Learning from the mutants of a minibinder

The target is a DUF177 domain-containing protein from Salibacter.

Target sequence: MEKRQMLKEFEIQFAGLKVGEHNFDFQIDRLFFDCIEYSDIDDGEFTVSLKMQKEANMLLLDFEINGDLISTCDRCLDPVRYPVELEEQLIVKFSDEEEQPDDEHLYLIPTDEHTLNVSQMIYELIRVHVPLTVTHEEGECNQKMIEQLERAKPQKEDDVDPRWNKLKELINKENK

Starting binder sequence: QFPELRKIMRLFKRMMKDYKKNGGEFSAKDLYELIYYYREFKILYLKARKEYFRKRRKKRRKQ

Predicted structure:
Amino acid sequence: MEKRQMLKEFEIQFAGLKVGEHNFDFQIDRLFFDCIEYSDIDDGEFTVSLKMQKEANMLLLDFEINGDLISTCDRCLDPVRYPVELEEQLIVKFSDEEEQPDDEHLYLIPTDEHTLNVSQMIYELIRVHVPLTVTHEEGECNQKMIEQLERAKPQKEDDVDPRWNKLKELINKENK
Amino acid sequence: QFPELRKIMRLFKRMMKDYKKNGGEFSAKDLYELIYYYREFKILYLKARKEYFRKRRKKRRKQ
Repeated sequence: MEKRQMLKEFEIQFAGLKVGEHNFDFQIDRLFFDCIEYSDIDDGEFTVSLKMQKEANMLLLDFEINGDLISTCDRCLDPVRYPVELEEQLIVKFSDEEEQPDDEHLYLIPTDEHTLNVSQMIYELIRVHVPLTVTHEEGECNQKMIEQLERAKPQKEDDVDPRWNKLKELINKENK
Repeated sequence: QFPELRKIMRLFKRMMKDYKKNGGEFSAKDLYELIYYYREFKILYLKARKEYFRKRRKKRRKQ
């Protein structure tokens, strides 16, 4: 029963709230990322402040997220903390239209909906503000590991292990 | 297709954890290739994840 039920703490029951400003605070830790479906982030410690402006036909969501991503350095494999500080606005409109817009800052929810779960929004905001490769600052990596990897770098023609061939084909096909 | 990519991602993370647990006693060539292809695969994975949830978002508004 660990599916999406663990994220109920991020559900906002907006239908019972008055028009106007409402504030919510969330704490993000390893458990949050464990519950996010298909997350590539394993750990982090963040504070989320959400200012929600409720209007008759929409919700304006002003997120402020501050904390650290806790990850493995993509260069030396030792642990690394990467600071994240972001402010973003998302707009949720009440609409019974079936087509979701392509604008990533705009969400449509049915007019008879009473709740909004912000967990996926929070994850996506964090994800976008983290670089694809996360590494230590220059000179802070495990130097022994860096030297080991430099000596292992292919220096001749294609002597890469052929067991990677299927993965190489998949990657090249998608990244062309 | 995306669920298969998740299996590959979990395999990469398991292999890197096993290397750290064993104190780096694997071939340096194997480690270099693992890190290199993990970085390349991560690009593919993140694009696929984004597309997967984009399609799911549109699907939830239809019956």

Every structure here is computed, and every gain or loss in binding is predicted rather than measured.

Would you expect K to Y at position 13, F to Y at 26, E to R at 33 and L to D at 46 to help the starting binder, our first template, engage the target? Prediction: no, they should hinder it. The mutant cannot be placed reliably. In the template, K13 forms a salt bridge with target D42, E33 hydrogen-bonds to target W164, and L46 lies against target D40, where an aspartate might be repelled. No single change can be blamed.

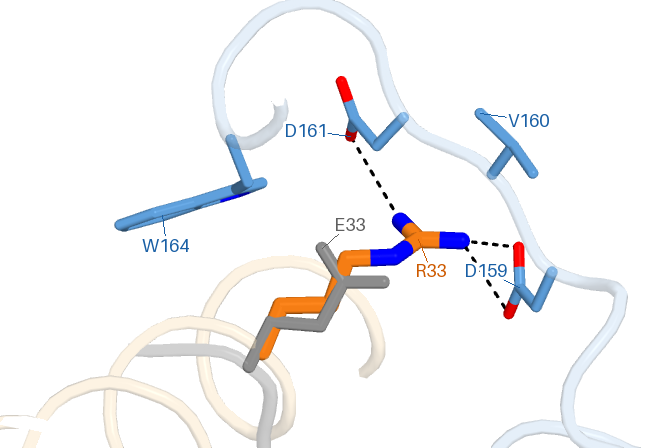
E to R at binder position 33, with the old side chain gray, the new one orange, and target D159, V160, D161 and W164 blue. Throughout, dashed lines are the polar contacts of just the one model drawn; some don't hold up in repeat predictions, and the text doesn't count them.

Do K to Y at position 42 and R to S at 57, both in the second helix, strengthen predicted binding? Prediction: no, it weakens greatly, and no dependable pose emerges. Tyrosine cannot reproduce K42's salt bridge to target D74, and serine probably lacks R57's reach toward target L106 and Y107.

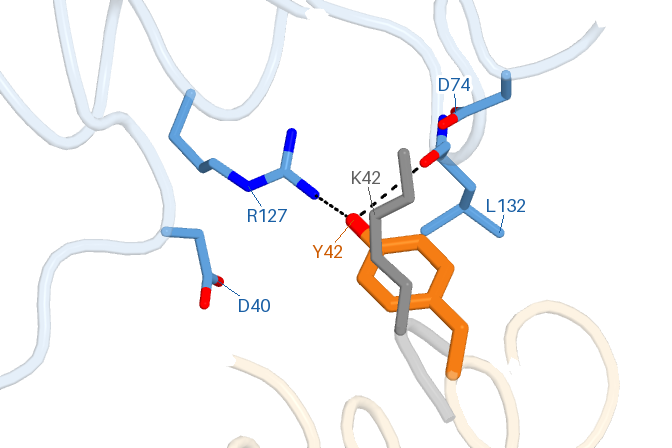
K to Y at binder position 42, near target D74 and L132.

Is R to Y at position 49, in the second helix, tolerated without loss of predicted affinity? Prediction: yes, affinity is about unchanged, and the template stays. Tyrosine gives up a salt bridge to target E124 and backbone hydrogen bonds to target E37 and Y38. It still rests against target Y38 and Y123 and hydrogen-bonds to target Q120, apparently an even trade.

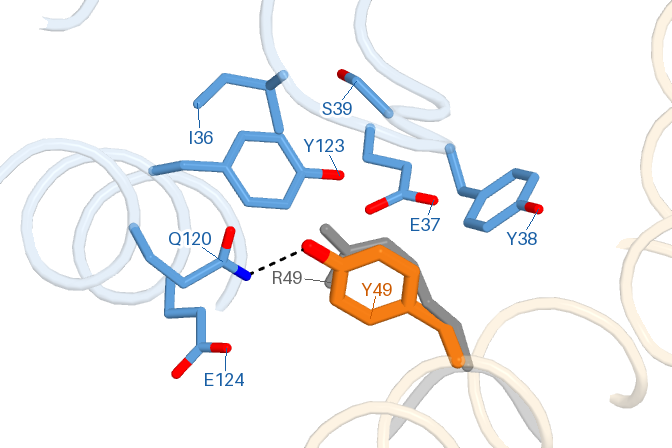
R to Y at binder position 49, near target Y38, Q120, Y123 and E124.

Are E to M at position 33 and K to I at 42 harmful or helpful? Prediction: very harmful, apparently, and the mutant's pose is uncertain. Nonpolar side chains replace those that bonded to target W164 and D74. Both mutants lacking K42 fare badly, which suggests that its charge matters, though neither isolates it.

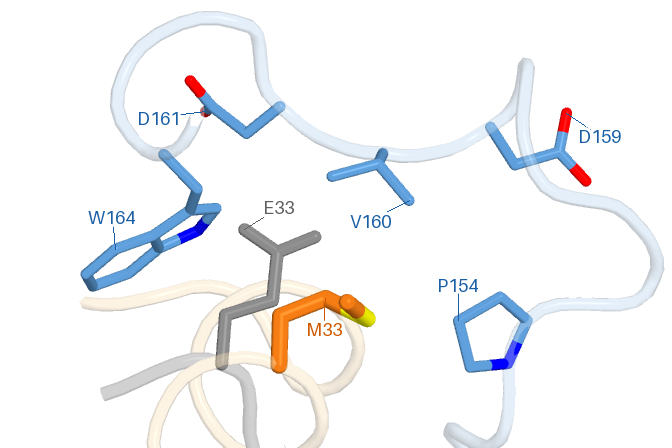
E to M at binder position 33, near target D161 and W164.

Is the combination of F to V at position 12, Y to G at 32, F to L at 53 and R to Y at 56 an upgrade? Prediction: no, a large downgrade, with no trustworthy pose. It removes rings that covered target W164, P154 and Y38, along with R56's salt bridge to target E37. Glycine may also loosen the second helix.

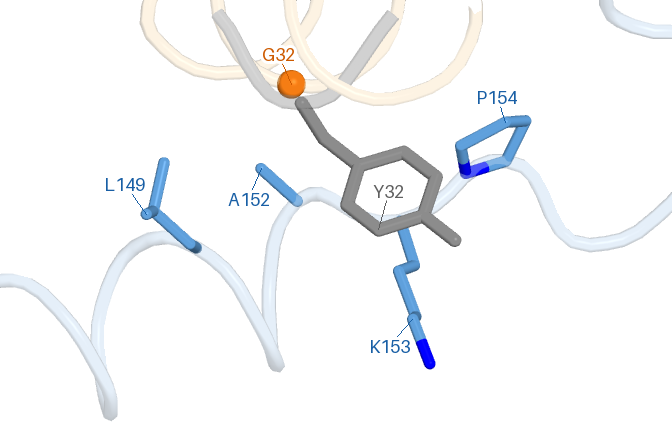
Y to G at binder position 32, near target L149, K153 and P154.

Would you expect I to P at position 43, within the second helix, to help engagement? Prediction: yes, it should help, and this mutant becomes the template. Proline touches target L132 just as isoleucine did, while binder R6 gains a hydrogen bond to target Y38 and binder F41 meets target L167. Proline usually disrupts a helix, so a useful bend is conceivable, but the contacts do not settle the reason.

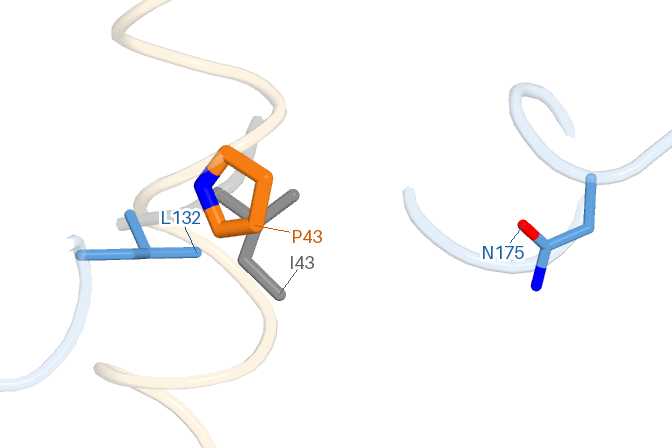
I to P at binder position 43, near target L132 and N175.

Do E to F at position 33 and R to Y at 49 bring stronger predicted binding? Prediction: no, it weakens sharply. F33 trades hydrogen bonds for packing against target P154, V160 and W164. Y49 loses arginine's links to target E37, Y38 and E124, and lies by target D40 and Y123. Binder R6 also loses its hydrogen bond to target Y38. Weaker anchoring there may contribute, though the size of the drop is hard to explain.

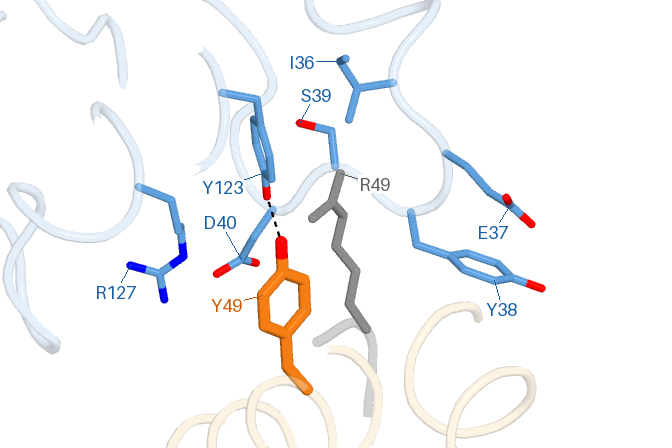
R to Y at binder position 49, near target Y38, D40 and Y123.

Are Q to N at position 1, R to Y at 6, E to F at 33 and R to K at 56 tolerated without loss of predicted affinity? Prediction: yes, affinity even improves, making this the new template. N1 has no lasting contact, Y6 in the first helix lies against target Y38, and K56 keeps the salt bridge to target E37. F33 covers target P154, V160 and W164 and removes a negative charge beside target D161. That looks favorable, but F33 was also in the previous mutant, and credit belongs to the set.

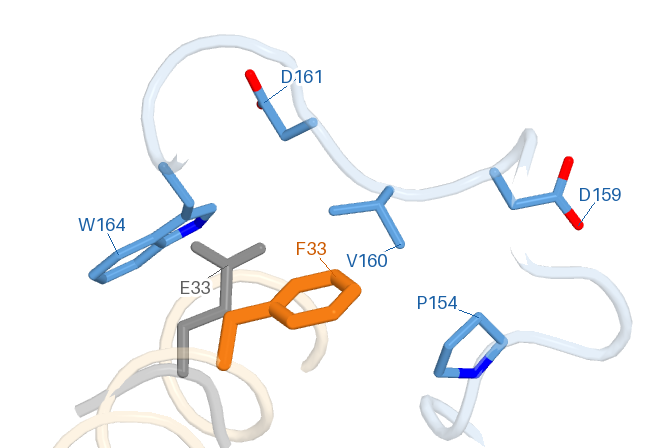
E to F at binder position 33, near target P154, V160, D161 and W164.

Is R to Q at position 54, in the second helix, harmful or helpful? Prediction: neither, apparently, so the template stays. Arginine only grazes target D102 and glutamine makes no lasting contact, so there is probably little to lose.

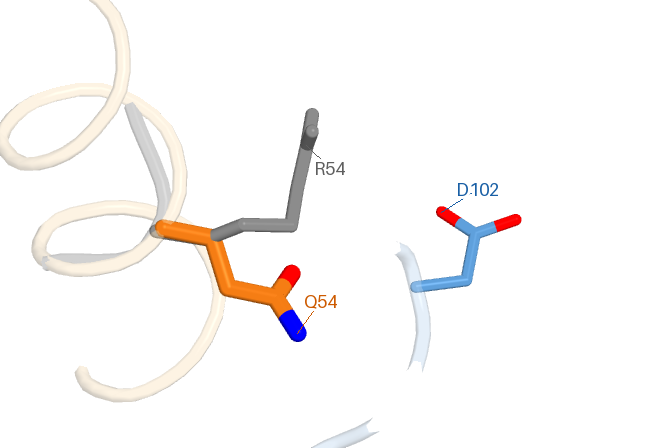
R to Q at binder position 54, near target D102.

Is Y to F at position 19, together with R to L at 57, an upgrade? Prediction: no, more of a sidegrade, and it is not kept. Y19, in the first helix, only brushes target M145 and Q148, and F19 has no steady partner. L57 exchanges contacts with target L106 and Y107 for packing against target Q100, so arginine seems replaceable here.

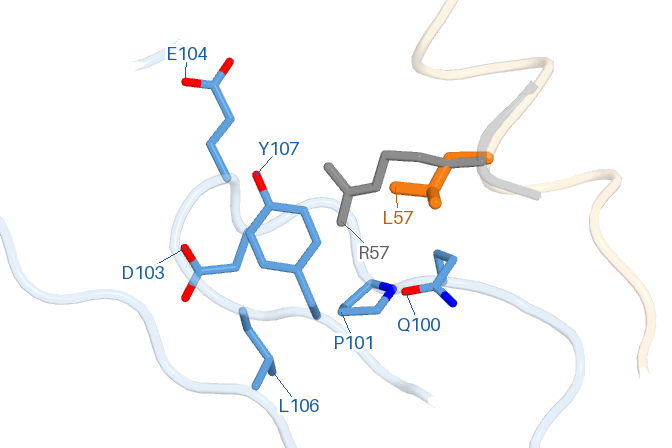
R to L at binder position 57, near target Q100, L106 and Y107.

Would you expect F to W at position 33 and R to K at 61 to help engagement? Prediction: no, it seems unaffected, and the template stands. The larger ring extends to target D159 and D161, while K61, near the binder's end, loses arginine's hydrogen bonds to the target backbone at S95, E97 and L108. The effects may cancel, or both may be small.

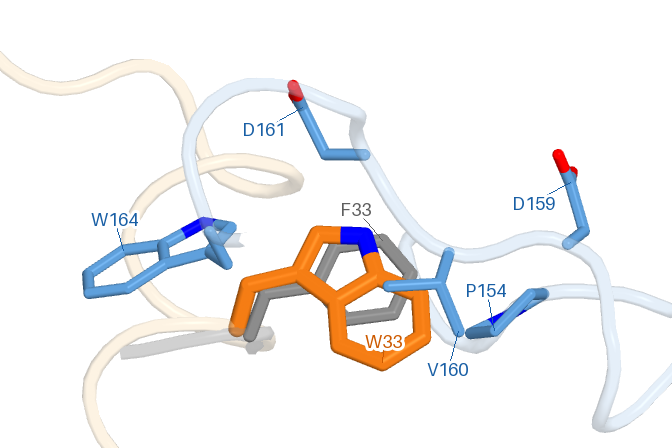
F to W at binder position 33, near target P154, D159, V160, D161 and W164.

Does K to Y at position 13, in the first helix, strengthen predicted binding? Prediction: no, it weakens. Lysine pairs with target D42 and hydrogen-bonds to the backbone of target D40, whereas tyrosine hardly reaches either. Because this change is made alone, it is good evidence that this acidic loop prefers a positive partner.

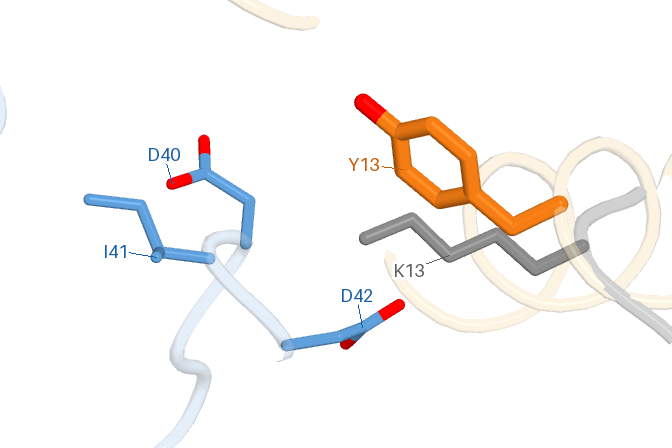
K to Y at binder position 13, near target D40, I41 and D42.

Are L to F at position 31, Y to D at 52, F to M at 53 and R to A at 61 tolerated without loss of predicted affinity? Prediction: no, much affinity is lost. F31 keeps leucine's hydrophobic partners, target L77, M145 and L149. However, D52 and M53 both lose contact with target Y38, and A61 cannot make arginine's hydrogen bonds. Uncovering Y38 is a plausible contributor.

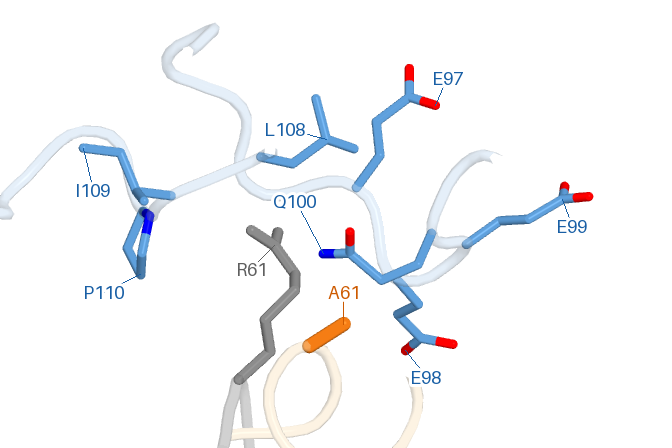
R to A at binder position 61, near target E97, Q100 and L108.

Is Y to Q at position 52, in the second helix, harmful or helpful? Prediction: harmful, apparently. Glutamine does not keep tyrosine's contact with target Y38, and the neighboring binder F53 loses its own. The ring at 52 thus seems to support the packing around this target tyrosine.

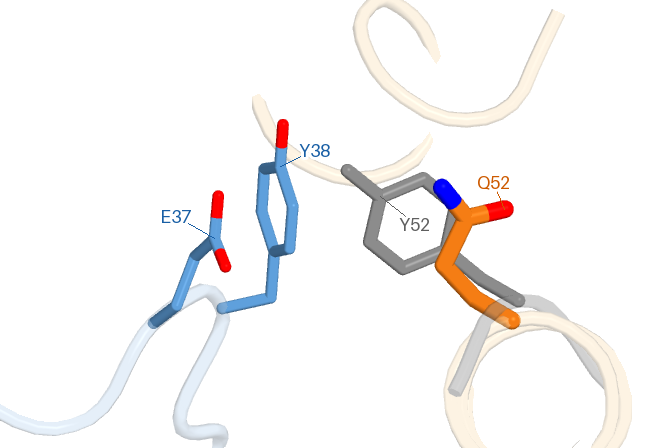
Y to Q at binder position 52, near target E37 and Y38.

Is F to I at position 41, together with F to W at 53, an upgrade? Prediction: no, a steep downgrade. I41 keeps phenylalanine's contact with target I171 and adds target L167. W53 leaves target Y38 and meets target Q120, and binder R49 also loses its packing against Y38. Tryptophan may be too bulky here, although the two changes cannot be separated.

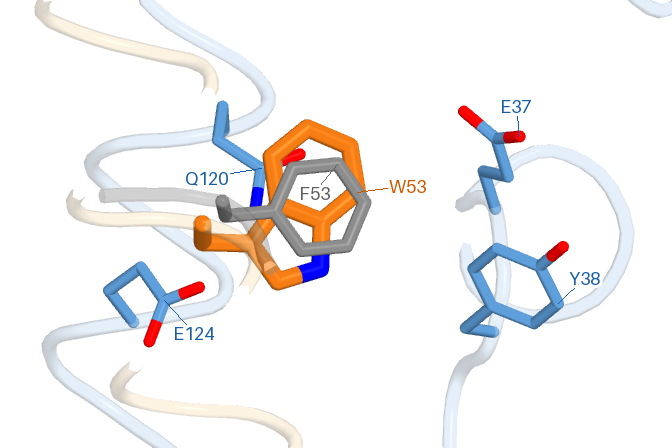
F to W at binder position 53, near target E37, Y38 and Q120.

Would you expect F to L at position 2 and R to Y at 49 to help engagement? Prediction: yes, they should help, and the mutant becomes the template. L2 keeps phenylalanine's contact with target Y38, and binder P3 joins it. Y49 again exchanges the salt bridge to target E124 for a hydrogen bond to target Q120, while staying against target Y38 and Y123. Having appeared in neutral, much worse and now better mutants, Y49 seems to depend on the rest of the sequence.

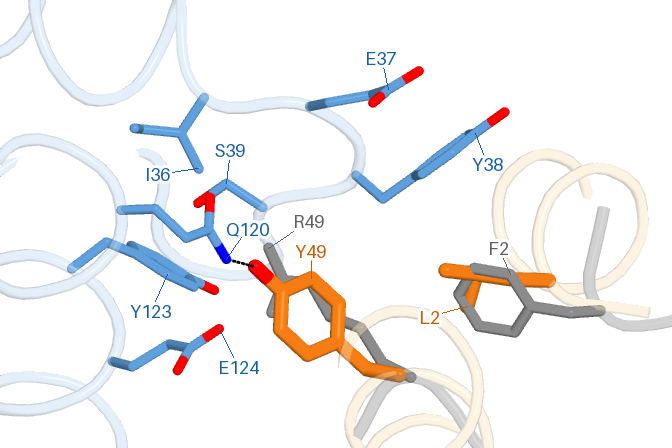
F to L at binder position 2 and R to Y at 49, near target Y38, Q120 and Y123.

Does L to R at position 11, in the first helix, bring stronger predicted binding? Prediction: no, it roughly matches the template, which is retained. Neither side chain has a lasting target contact, so the added charge presumably finds no partner.

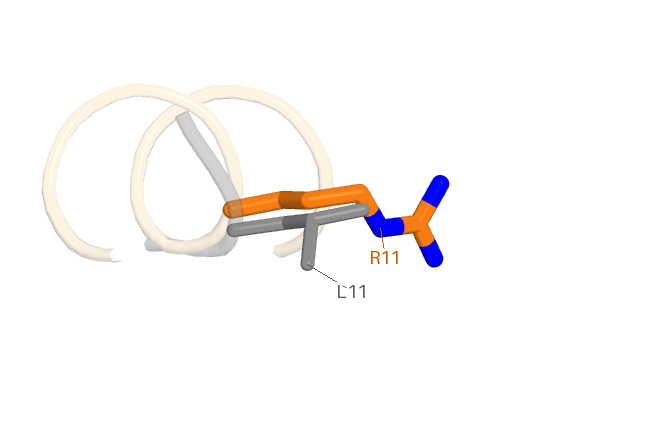
L to R at binder position 11, with no target residue close enough to show.

The best design overall is the current template, carrying N1, L2, Y6, F33, P43, Y49 and K56. It is predicted to bind far better than the starting binder, with a confidently modelled interface.

Final binder sequence: NLPELYKIMRLFKRMMKDYKKNGGEFSAKDLYFLIYYYREFKPLYLKAYKEYFRKKRKKRRKQ

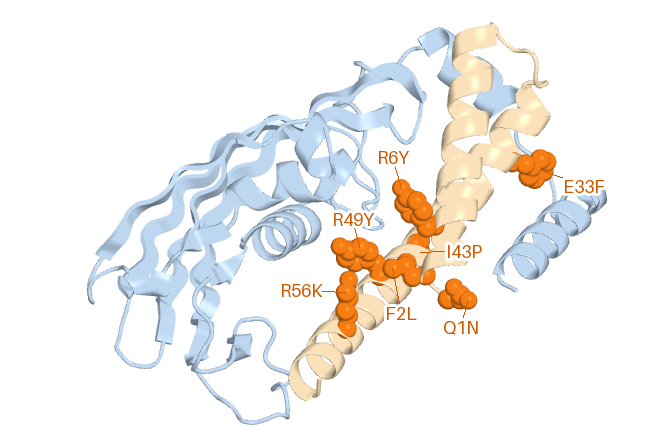
The whole final complex, with the target pale blue, the binder pale orange and the changed side chains as orange spheres.

The predictions favor a binder that surrounds target Y38 with aromatic and nonpolar side chains at positions 2, 3, 6, 49, 52 and 53, with the clearest evidence for Y52. They favor positive charges facing the target's acidic residues, most clearly binder K13 at target D42 and probably binder K42 at target D74. In the best model, a ring at binder position 33 covers target P154, V160 and W164, and binder L31 and I35 meet target L77 and L149. Proline is favored over isoleucine at binder position 43, while 11 and 54 appear permissive. The predictions argue against removing those lysines, putting a polar side chain in place of the ring at 52, or replacing F53, though that change is never tested alone.